# Mutating a nanobody against a SpoU-type methyltransferase domain

The starting design is a 117-residue nanobody set against a tRNA/rRNA methyltransferase SpoU type domain-containing protein from Bacilli.

Target sequence: MTNHVVLYEPLMPANTGNIARTCAGTDTVLDLIEPLGFSLDDKHMKRAGLDYWDKVKINKHDSLEDFFSYIAS

Starting binder: QVQLQESGGGLVQPGGSLRLSCAASGSIYSTDWVGWYRQAPGKQREPVAISLSESRIWYAEPVKGRFTISRDNAQNKVYLQMNSLKPEDTAVYYCWLLRTLGGGNSWGQGTQVTVSS

In silico complex, binder last:
């Protein structure tokens, strides 16, 4: 069983960065479901935190429907 | 880990109604997503109706206006009212719960719904 933290429509990159840091320490997948209030490019994520993004499994889903299919597979 | 058990499936004629129930072995939190998937023979399991919160609900297009999901967090129950049933609704229906703040997701064993003359 894989541990997931799921954020639908996250608006603040700092909050998302803090949650990702926790996921990196716990072998937890972070699922982000569009629309996001911020870009996932490396520079925005690096400003929110150091190199912990290398240790986080992050999935971006373009819709709720895409996530629902993903989590059932 | 929450265990889920469905009930209320059966055989019904087209145009008929069924009400599915799902009992959770533990607490359903307000942050949990709960709902129903279904799987017809030879097809992939597909989402049907998902309660994202007490007020935020998602329905698949083929069931909008015919199916109504509800949740009773105090009794650890999830329901699916299925009206105007069609043969294409024939499937095994699975209760589903996701701890969105960690802890994974849970599936029931499924209940058969058959819509046939």
């Amino acid at each position: 069983m894989t541990n997931h933290v799921v954020l639908y429509e996250p608006l603040m990159p700092a909050n998302t960065g803090n949650i990702a840091r926790t996921c990196a320490g716990t072998d937890t997948v972070l699922d982000l479901i569009e629309p996001l209030g911020f870009s996932l490019d490396d520079k925005h994520m690096k400003r929110a935190g150091l190199d912990y993004w290398d240790k986080v499994k992050i999935n971006k889903h373009d819709s709720l429907e895409d996530f629902f299919s993903y989590i059932a597979s | 880990q929450v265990q889920l058990q469905e009930s209320g499936g059966g055989l019904v004629q087209p145009g008929g109604s069924l009400r599915l129930s799902c009992a959770a072995s533990g607490s359903i939190y307000s942050t949990d997503w709960v709902g129903w998937y279904r799987q017809a023979p030879g097809k992939q399991r597909e989402p049907v109706a998902i309660s994202l919160s007490e007020s935020r609900i998602w329905y698949a297009e083929p069931v909008k206006g015919r199916f109504t999901i509800s949740r009773d967090n105090a009794q650890n129950k999830v329901y699916l009212q299925m009206n105007s049933l069609k043969p294409e609704d024939t499937a095994v229906y699975y209760c589903w719960l996701l701890r969105t703040l960690g802890g994974g997701n849970s599936w029931g064993q499924g209940t058969q719904v058959t819509v046939s003359s």

Numbering is sequential along each chain, with no antibody scheme. All structures are modelled, and all binding effects are predicted from them rather than measured.

The binder's CDR1 Trp33 lies across a hydrophobic patch of target Val6, Tyr8, Ile33, Leu64, Phe67 and Phe68. Binder Tyr37, Pro47, Ile50 and Trp58 surround the target's helical Phe68, and binder Arg56 forms a salt bridge with target Glu9. CDR3 makes backbone hydrogen bonds to a target strand at His4 and Val6.

Each step mutates the reference, meaning the best binder so far.

## Step 1: Asn105→Asp

Problem: Would you expect Asn105→Asp to loosen the binder's hold?

Solution: No, the predicted hold is about the same, and the reference stays. This CDR3 asparagine only grazes target Met1 and Ile71, and aspartate grazes Ile71 alone. Binder Trp107 also leaves target Ala72. The new charge is probably too peripheral to matter.

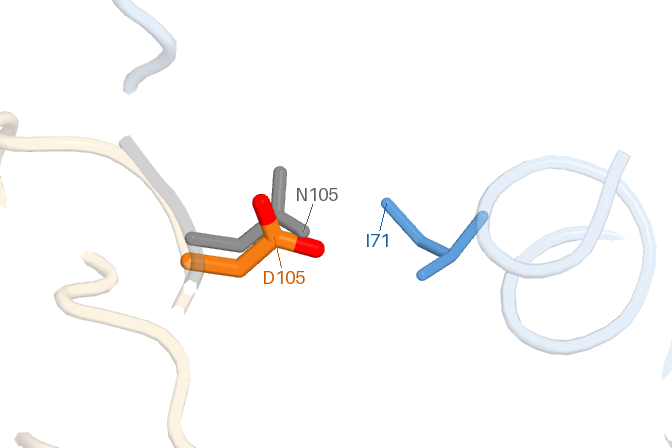
Asn105→Asp beside target Ile71, with the old side chain gray, the new one orange and the target blue. The close-ups each come from a single predicted structure, whose polar contacts are dashed; the text goes by what most predictions agree on, which may be fewer bonds.

## Step 2: Gly102→Phe

Problem: Would you expect Gly102→Phe to destabilise the complex?

Solution: No, the complex is predicted to be stabilised, and this becomes the reference. The CDR3 residue keeps its backbone hydrogen bond to target His4, while the ring reaches target Val5, Thr22 and Thr28. Burying their nonpolar surfaces plausibly outweighs losing the links from binder Gly103 to target Asn3 and from binder Trp107 to target Ala72.

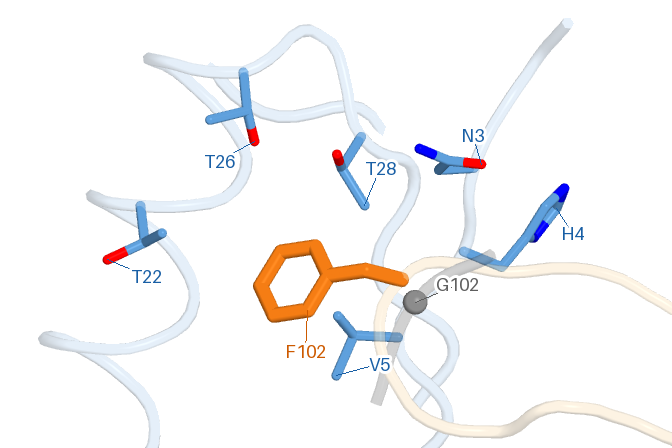
Gly102→Phe with target His4, Val5, Thr22 and Thr28.

## Step 3: Ile50→Val, Leu52→Ile, Leu98→Gly

Problem: Does the variant with Ile50→Val, Leu52→Ile and Leu98→Gly bind more tightly than the reference?

Solution: No, predicted binding is far weaker. In CDR2, Val50 still meets target Phe68, and Ile52 trades target Tyr8 for Phe68. In CDR3, Gly98 gives up leucine's contacts with target Val6 and Phe67. A gap over that hydrophobic patch is a plausible cause, though the mutations' effects cannot be separated.

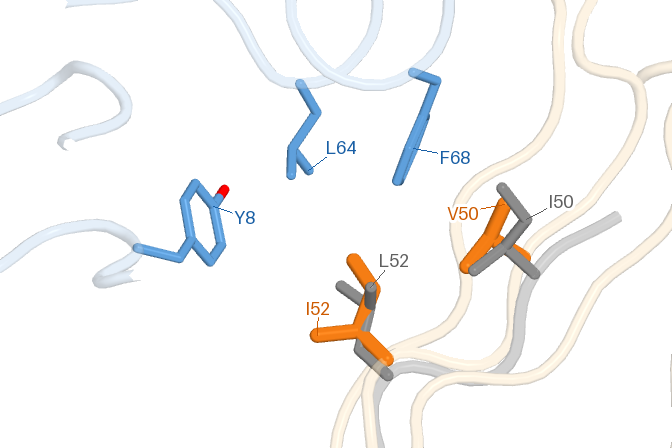
Leu52→Ile and Ile50→Val with target Tyr8, Leu64 and Phe68.

## Step 4: Leu52→Phe, Arg56→Ser, Gly103→Pro

Problem: Would you expect Leu52→Phe, Arg56→Ser and Gly103→Pro to loosen the hold?

Solution: Yes, the predicted hold loosens greatly, and the binder cannot be placed reliably. In the reference, Leu52 touches target Tyr8 and Leu64, Arg56 pairs with target Glu9, and Gly103 bonds to the backbone of target His4. Extra bulk, lost charge or proline's rigid backbone, which lacks an amide hydrogen, could each be responsible.

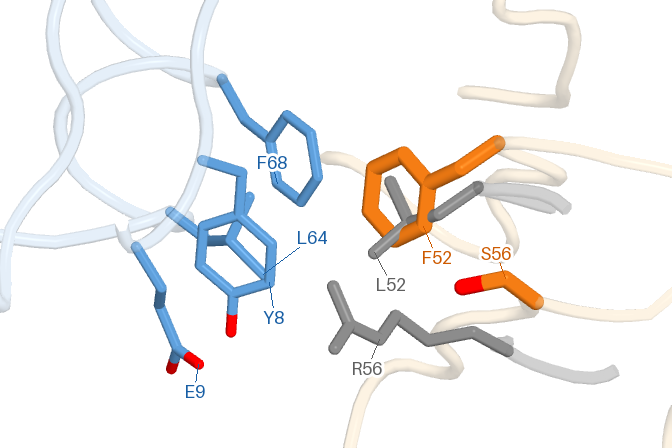
Leu52→Phe and Arg56→Ser with target Tyr8, Glu9, Leu64 and Phe68.

## Step 5: Ile50→Pro

Problem: Would you expect Ile50→Pro to destabilise the complex?

Solution: Yes, the modelled complex is less stable. Both residues touch target Phe68, so that contact does not explain the result. Binder Trp58 loses a hydrogen bond to target Glu65, suggesting that proline disturbs the shape of CDR2.

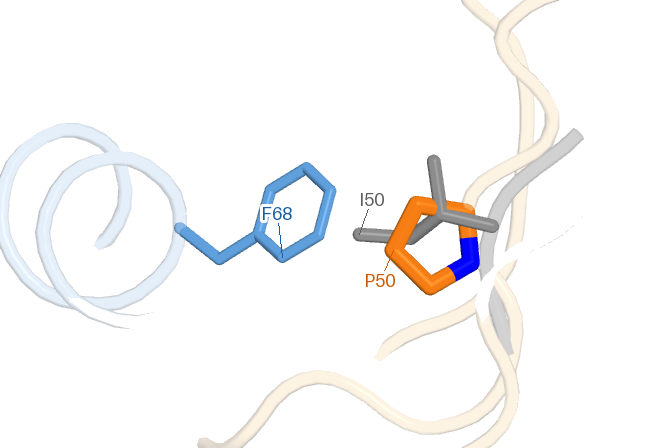
Ile50→Pro beside target Phe68.

## Step 6: Trp33→Tyr, Trp58→Tyr, Leu98→Thr

Problem: Does the variant with Trp33→Tyr, Trp58→Tyr and Leu98→Thr bind more tightly than the reference?

Solution: No, predicted binding is essentially unchanged, and the reference stays. Tyr33 covers only Val6 and Phe67 of the target patch, while Tyr58 preserves the contacts with target Glu65 and Phe68. Thr98 leaves target Val6 and Phe67 but hydrogen-bonds to His4. Gains and losses may cancel.

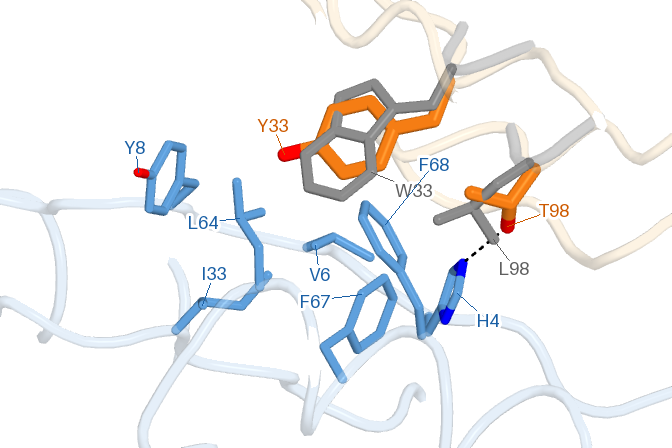
Trp33→Tyr and Leu98→Thr with target His4, Val6, Tyr8, Phe67 and Phe68.

## Step 7: Leu52→Ile, Trp58→Phe, Leu101→Met

Problem: Would you expect Leu52→Ile, Trp58→Phe and Leu101→Met to loosen the hold?

Solution: No, the computed hold is about the same, and none is kept. Ile52 loses target Tyr8. Phe58 still meets target Phe68 but has no side-chain donor for Glu65. In CDR3, Met101 sits more fully against target Val5 than leucine does, which may compensate.

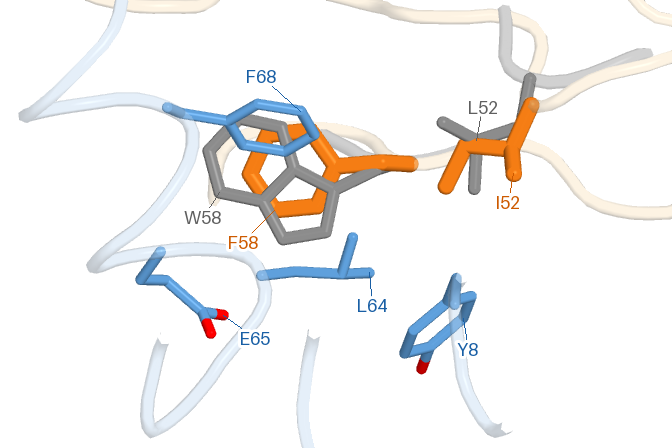
Trp58→Phe and Leu52→Ile with target Tyr8, Leu64, Glu65 and Phe68.

## Step 8: Gly103→Ala

Problem: Would you expect Gly103→Ala to destabilise the complex?

Solution: Yes, predicted stability falls. Alanine keeps the backbone bond to target His4 and adds contact with it. However, binder Phe102 loses target Val5 and Thr22, and binder Leu98 loses target Val6. Even a methyl group here seems to shift neighbouring CDR3 side chains.

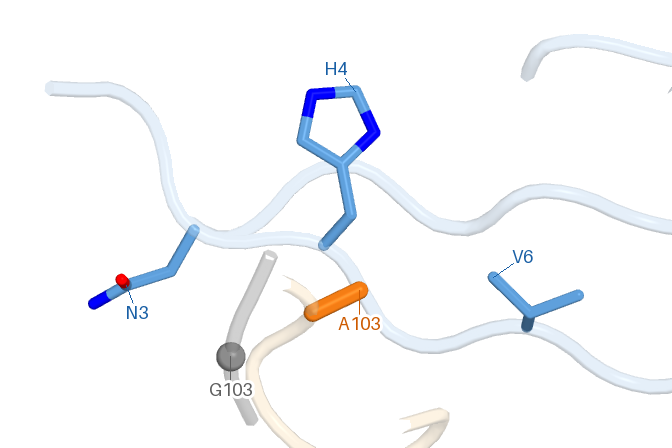
Gly103→Ala with target Asn3, His4 and Val6.

## Step 9: Trp33→Met

Problem: Does the Trp33→Met variant bind more tightly than the reference?

Solution: No, predicted binding is weaker. Tryptophan spans the hydrophobic patch, whereas methionine merely brushes target Val6, Phe67 and Phe68. A flat ring probably suits this broad surface better than a flexible chain, consistent with tyrosine being tolerated in step 6's combination.

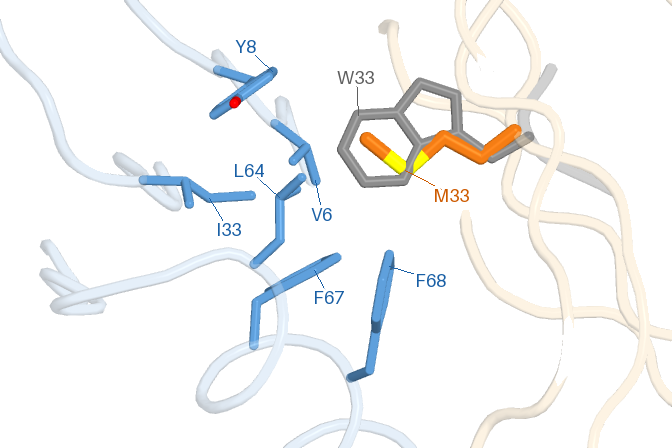
Trp33→Met with target Val6, Tyr8, Ile33, Leu64, Phe67 and Phe68.

## Step 10: Leu101→Trp

Problem: Would you expect Leu101→Trp to loosen the hold?

Solution: No, the predicted hold tightens, and this becomes the reference. Leucine only skims target His4 and Val5. Tryptophan rests against target Val5 and extends to Ile19 on a helix. Its large ring probably buries hydrophobic surface that leucine cannot reach.

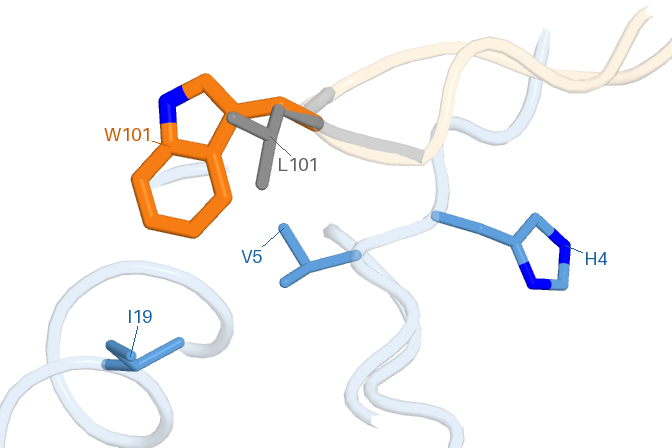
Leu101→Trp with target His4, Val5 and Ile19.

## Step 11: Gly104→Ser

Problem: Would you expect Gly104→Ser to destabilise the complex?

Solution: No, modelled stability is about the same, and the reference stays. This CDR3 glycine has no lasting target contact. Serine meets target Met1, but binder Asn105 loses its contact with target Ile71, perhaps an even exchange.

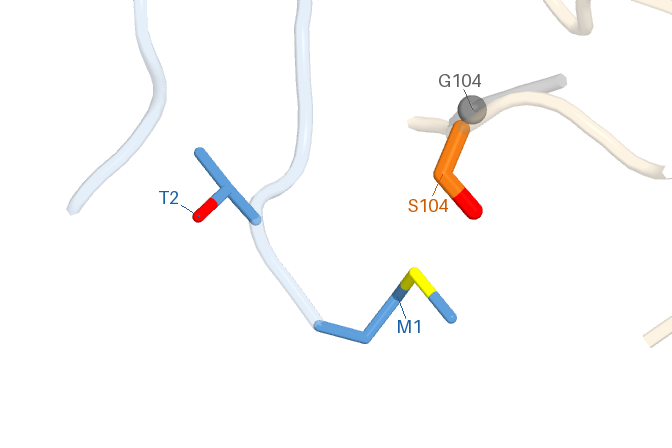
Gly104→Ser with target Met1 and Thr2.

## Step 12: Leu98→Met, Gly104→Ser, Asn105→Gln

Problem: Does the variant with Leu98→Met, Gly104→Ser and Asn105→Gln bind more tightly than the reference?

Solution: Yes, it is predicted to bind more tightly, and all three enter the reference. Met98 keeps target Val6 and exchanges Phe67 for His4, while Ser104 meets target Met1. The longer Gln105 adds a hydrogen bond to the backbone of target Ile71. Binder Trp96 also gains target Phe68, and binder Phe102 gains target Cys23. Serine alone is neutral, so the gain probably needs at least one of the others, but neither is isolated.

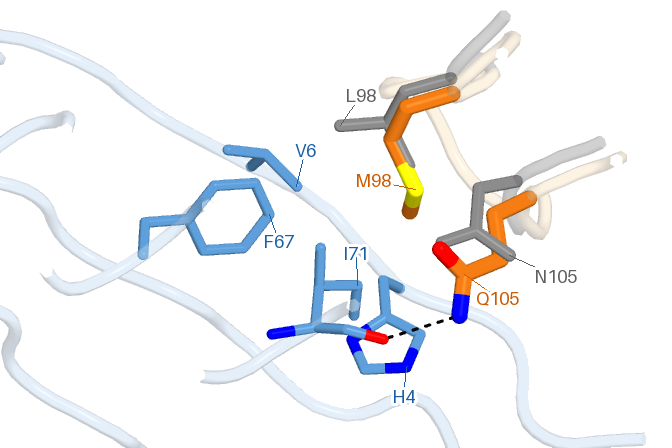
Leu98→Met and Asn105→Gln with target His4, Val6, Phe67 and Ile71.

## Step 13: Phe102→Tyr

Problem: Would you expect Phe102→Tyr to loosen the hold?

Solution: Yes, the predicted hold is far looser. The backbone bond to target His4 survives, but the ring loses target Val5, Thr22, Cys23 and Thr28. The pocket likely has no room or suitable partner for a buried hydroxyl.

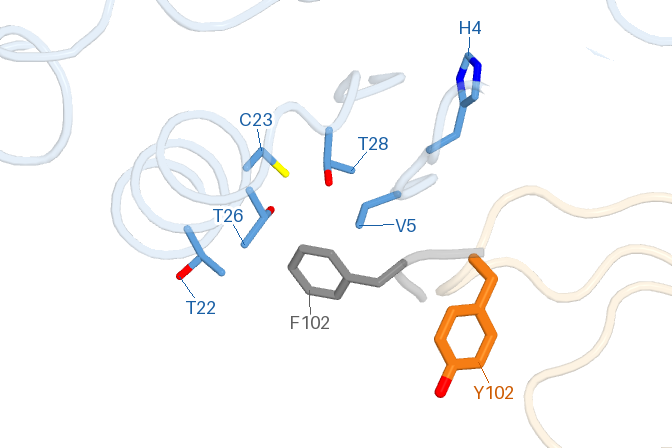
Phe102→Tyr with target Val5, Thr22, Cys23 and Thr28.

## Step 14: Gly103→Thr

Problem: Would you expect Gly103→Thr to destabilise the complex?

Solution: Yes, the modelled complex is strongly destabilised. Like alanine, threonine keeps the backbone bond and leans on target His4. Binder Met98 moves off that histidine, binder Trp96 loses target Phe68, and binder Trp58 loses its bond to target Glu65. A side chain here again appears to displace other contacts.

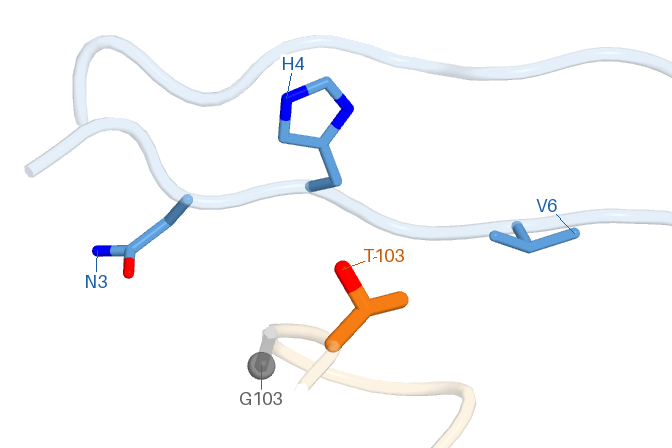
Gly103→Thr with target Asn3, His4 and Val6.

## Step 15: Trp96→Leu

Problem: Does the Trp96→Leu variant bind more tightly than the reference?

Solution: No, computed binding is weaker. This CDR3 tryptophan bridges target Phe68 and Ile71, whereas leucine scarcely reaches Ile71. Binder Tyr37 and Met98 pick up contact with that isoleucine, but apparently cannot replace the large ring.

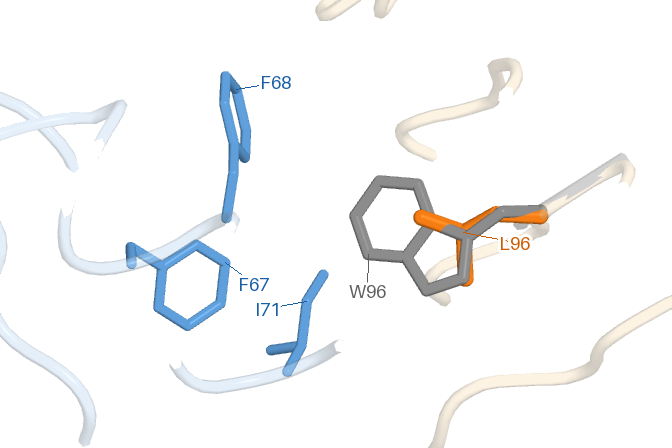
Trp96→Leu with target Phe67, Phe68 and Ile71.

## Step 16: Thr100→Ile, Phe102→Leu, Gly103→Ala

Problem: Would you expect Thr100→Ile, Phe102→Leu and Gly103→Ala to loosen the hold?

Solution: Yes, the predicted hold weakens sharply, and no dependable binding arrangement emerges. In the reference, all three positions make backbone bonds to the target strand, at Val6 or His4. Alanine is unfavorable alone in step 8, and leucine may underfill the phenylalanine's pocket, but each mutation's share is unknown.

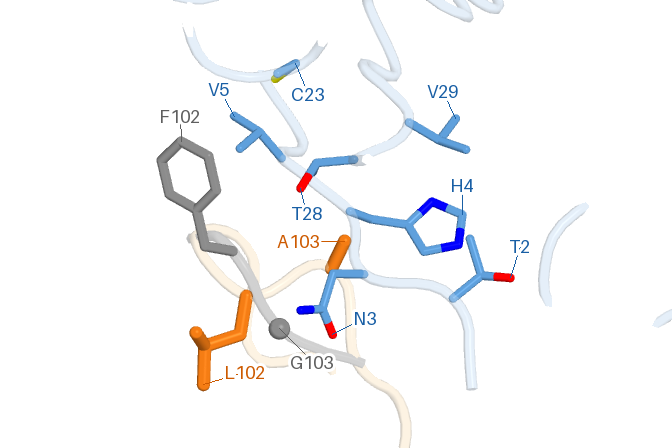
Phe102→Leu and Gly103→Ala laid onto the reference's pose, with target His4, Val5, Cys23 and Thr28.

## The final design

The best design is the one from step 12, carrying Leu98→Met, Leu101→Trp, Gly102→Phe, Gly104→Ser and Asn105→Gln. It is predicted to bind far better than the start, and its interface is modelled with confidence.

Final binder: QVQLQESGGGLVQPGGSLRLSCAASGSIYSTDWVGWYRQAPGKQREPVAISLSESRIWYAEPVKGRFTISRDNAQNKVYLQMNSLKPEDTAVYYCWLMRTWFGSQSWGQGTQVTVSS

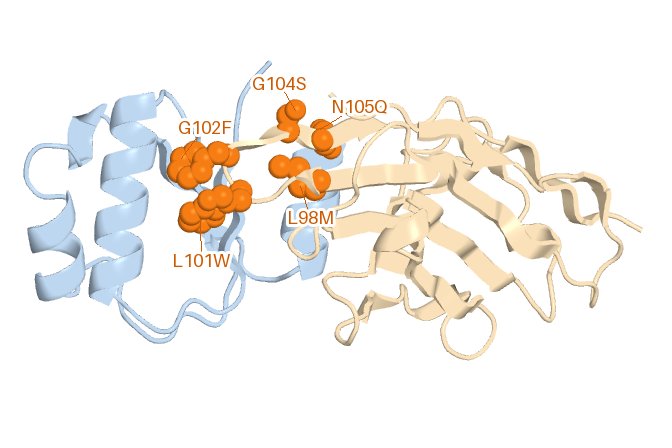
The final complex, with the target pale blue, the binder pale orange and the side chains that differ from the start as orange spheres.

## What this target wants from a binder

The predictions favor a CDR3 whose backbone pairs with target His4 and Val6 while large hydrophobic side chains reach beyond the strand. Binder Trp101 and Phe102 each help individually, extending to target Ile19 and the pocket around target Thr22 respectively. Binder Met98, Ser104 and Gln105 are favored as a group.

They also favor aromatic rings at binder positions 33 and 96, covering the target helix from Leu64 to Ile71. The best design retains binder Tyr37, Ile50 and Trp58 around target Phe68, and binder Arg56 opposite target Glu9, although that salt bridge is never tested alone.

The binder changes they disfavor are a hydroxyl on the ring at 102, replacement of Gly103, proline at 50, and smaller nonaromatic residues at 33 or 96. Removing the side chain at 98 is also suspect, though it is seen only in combination.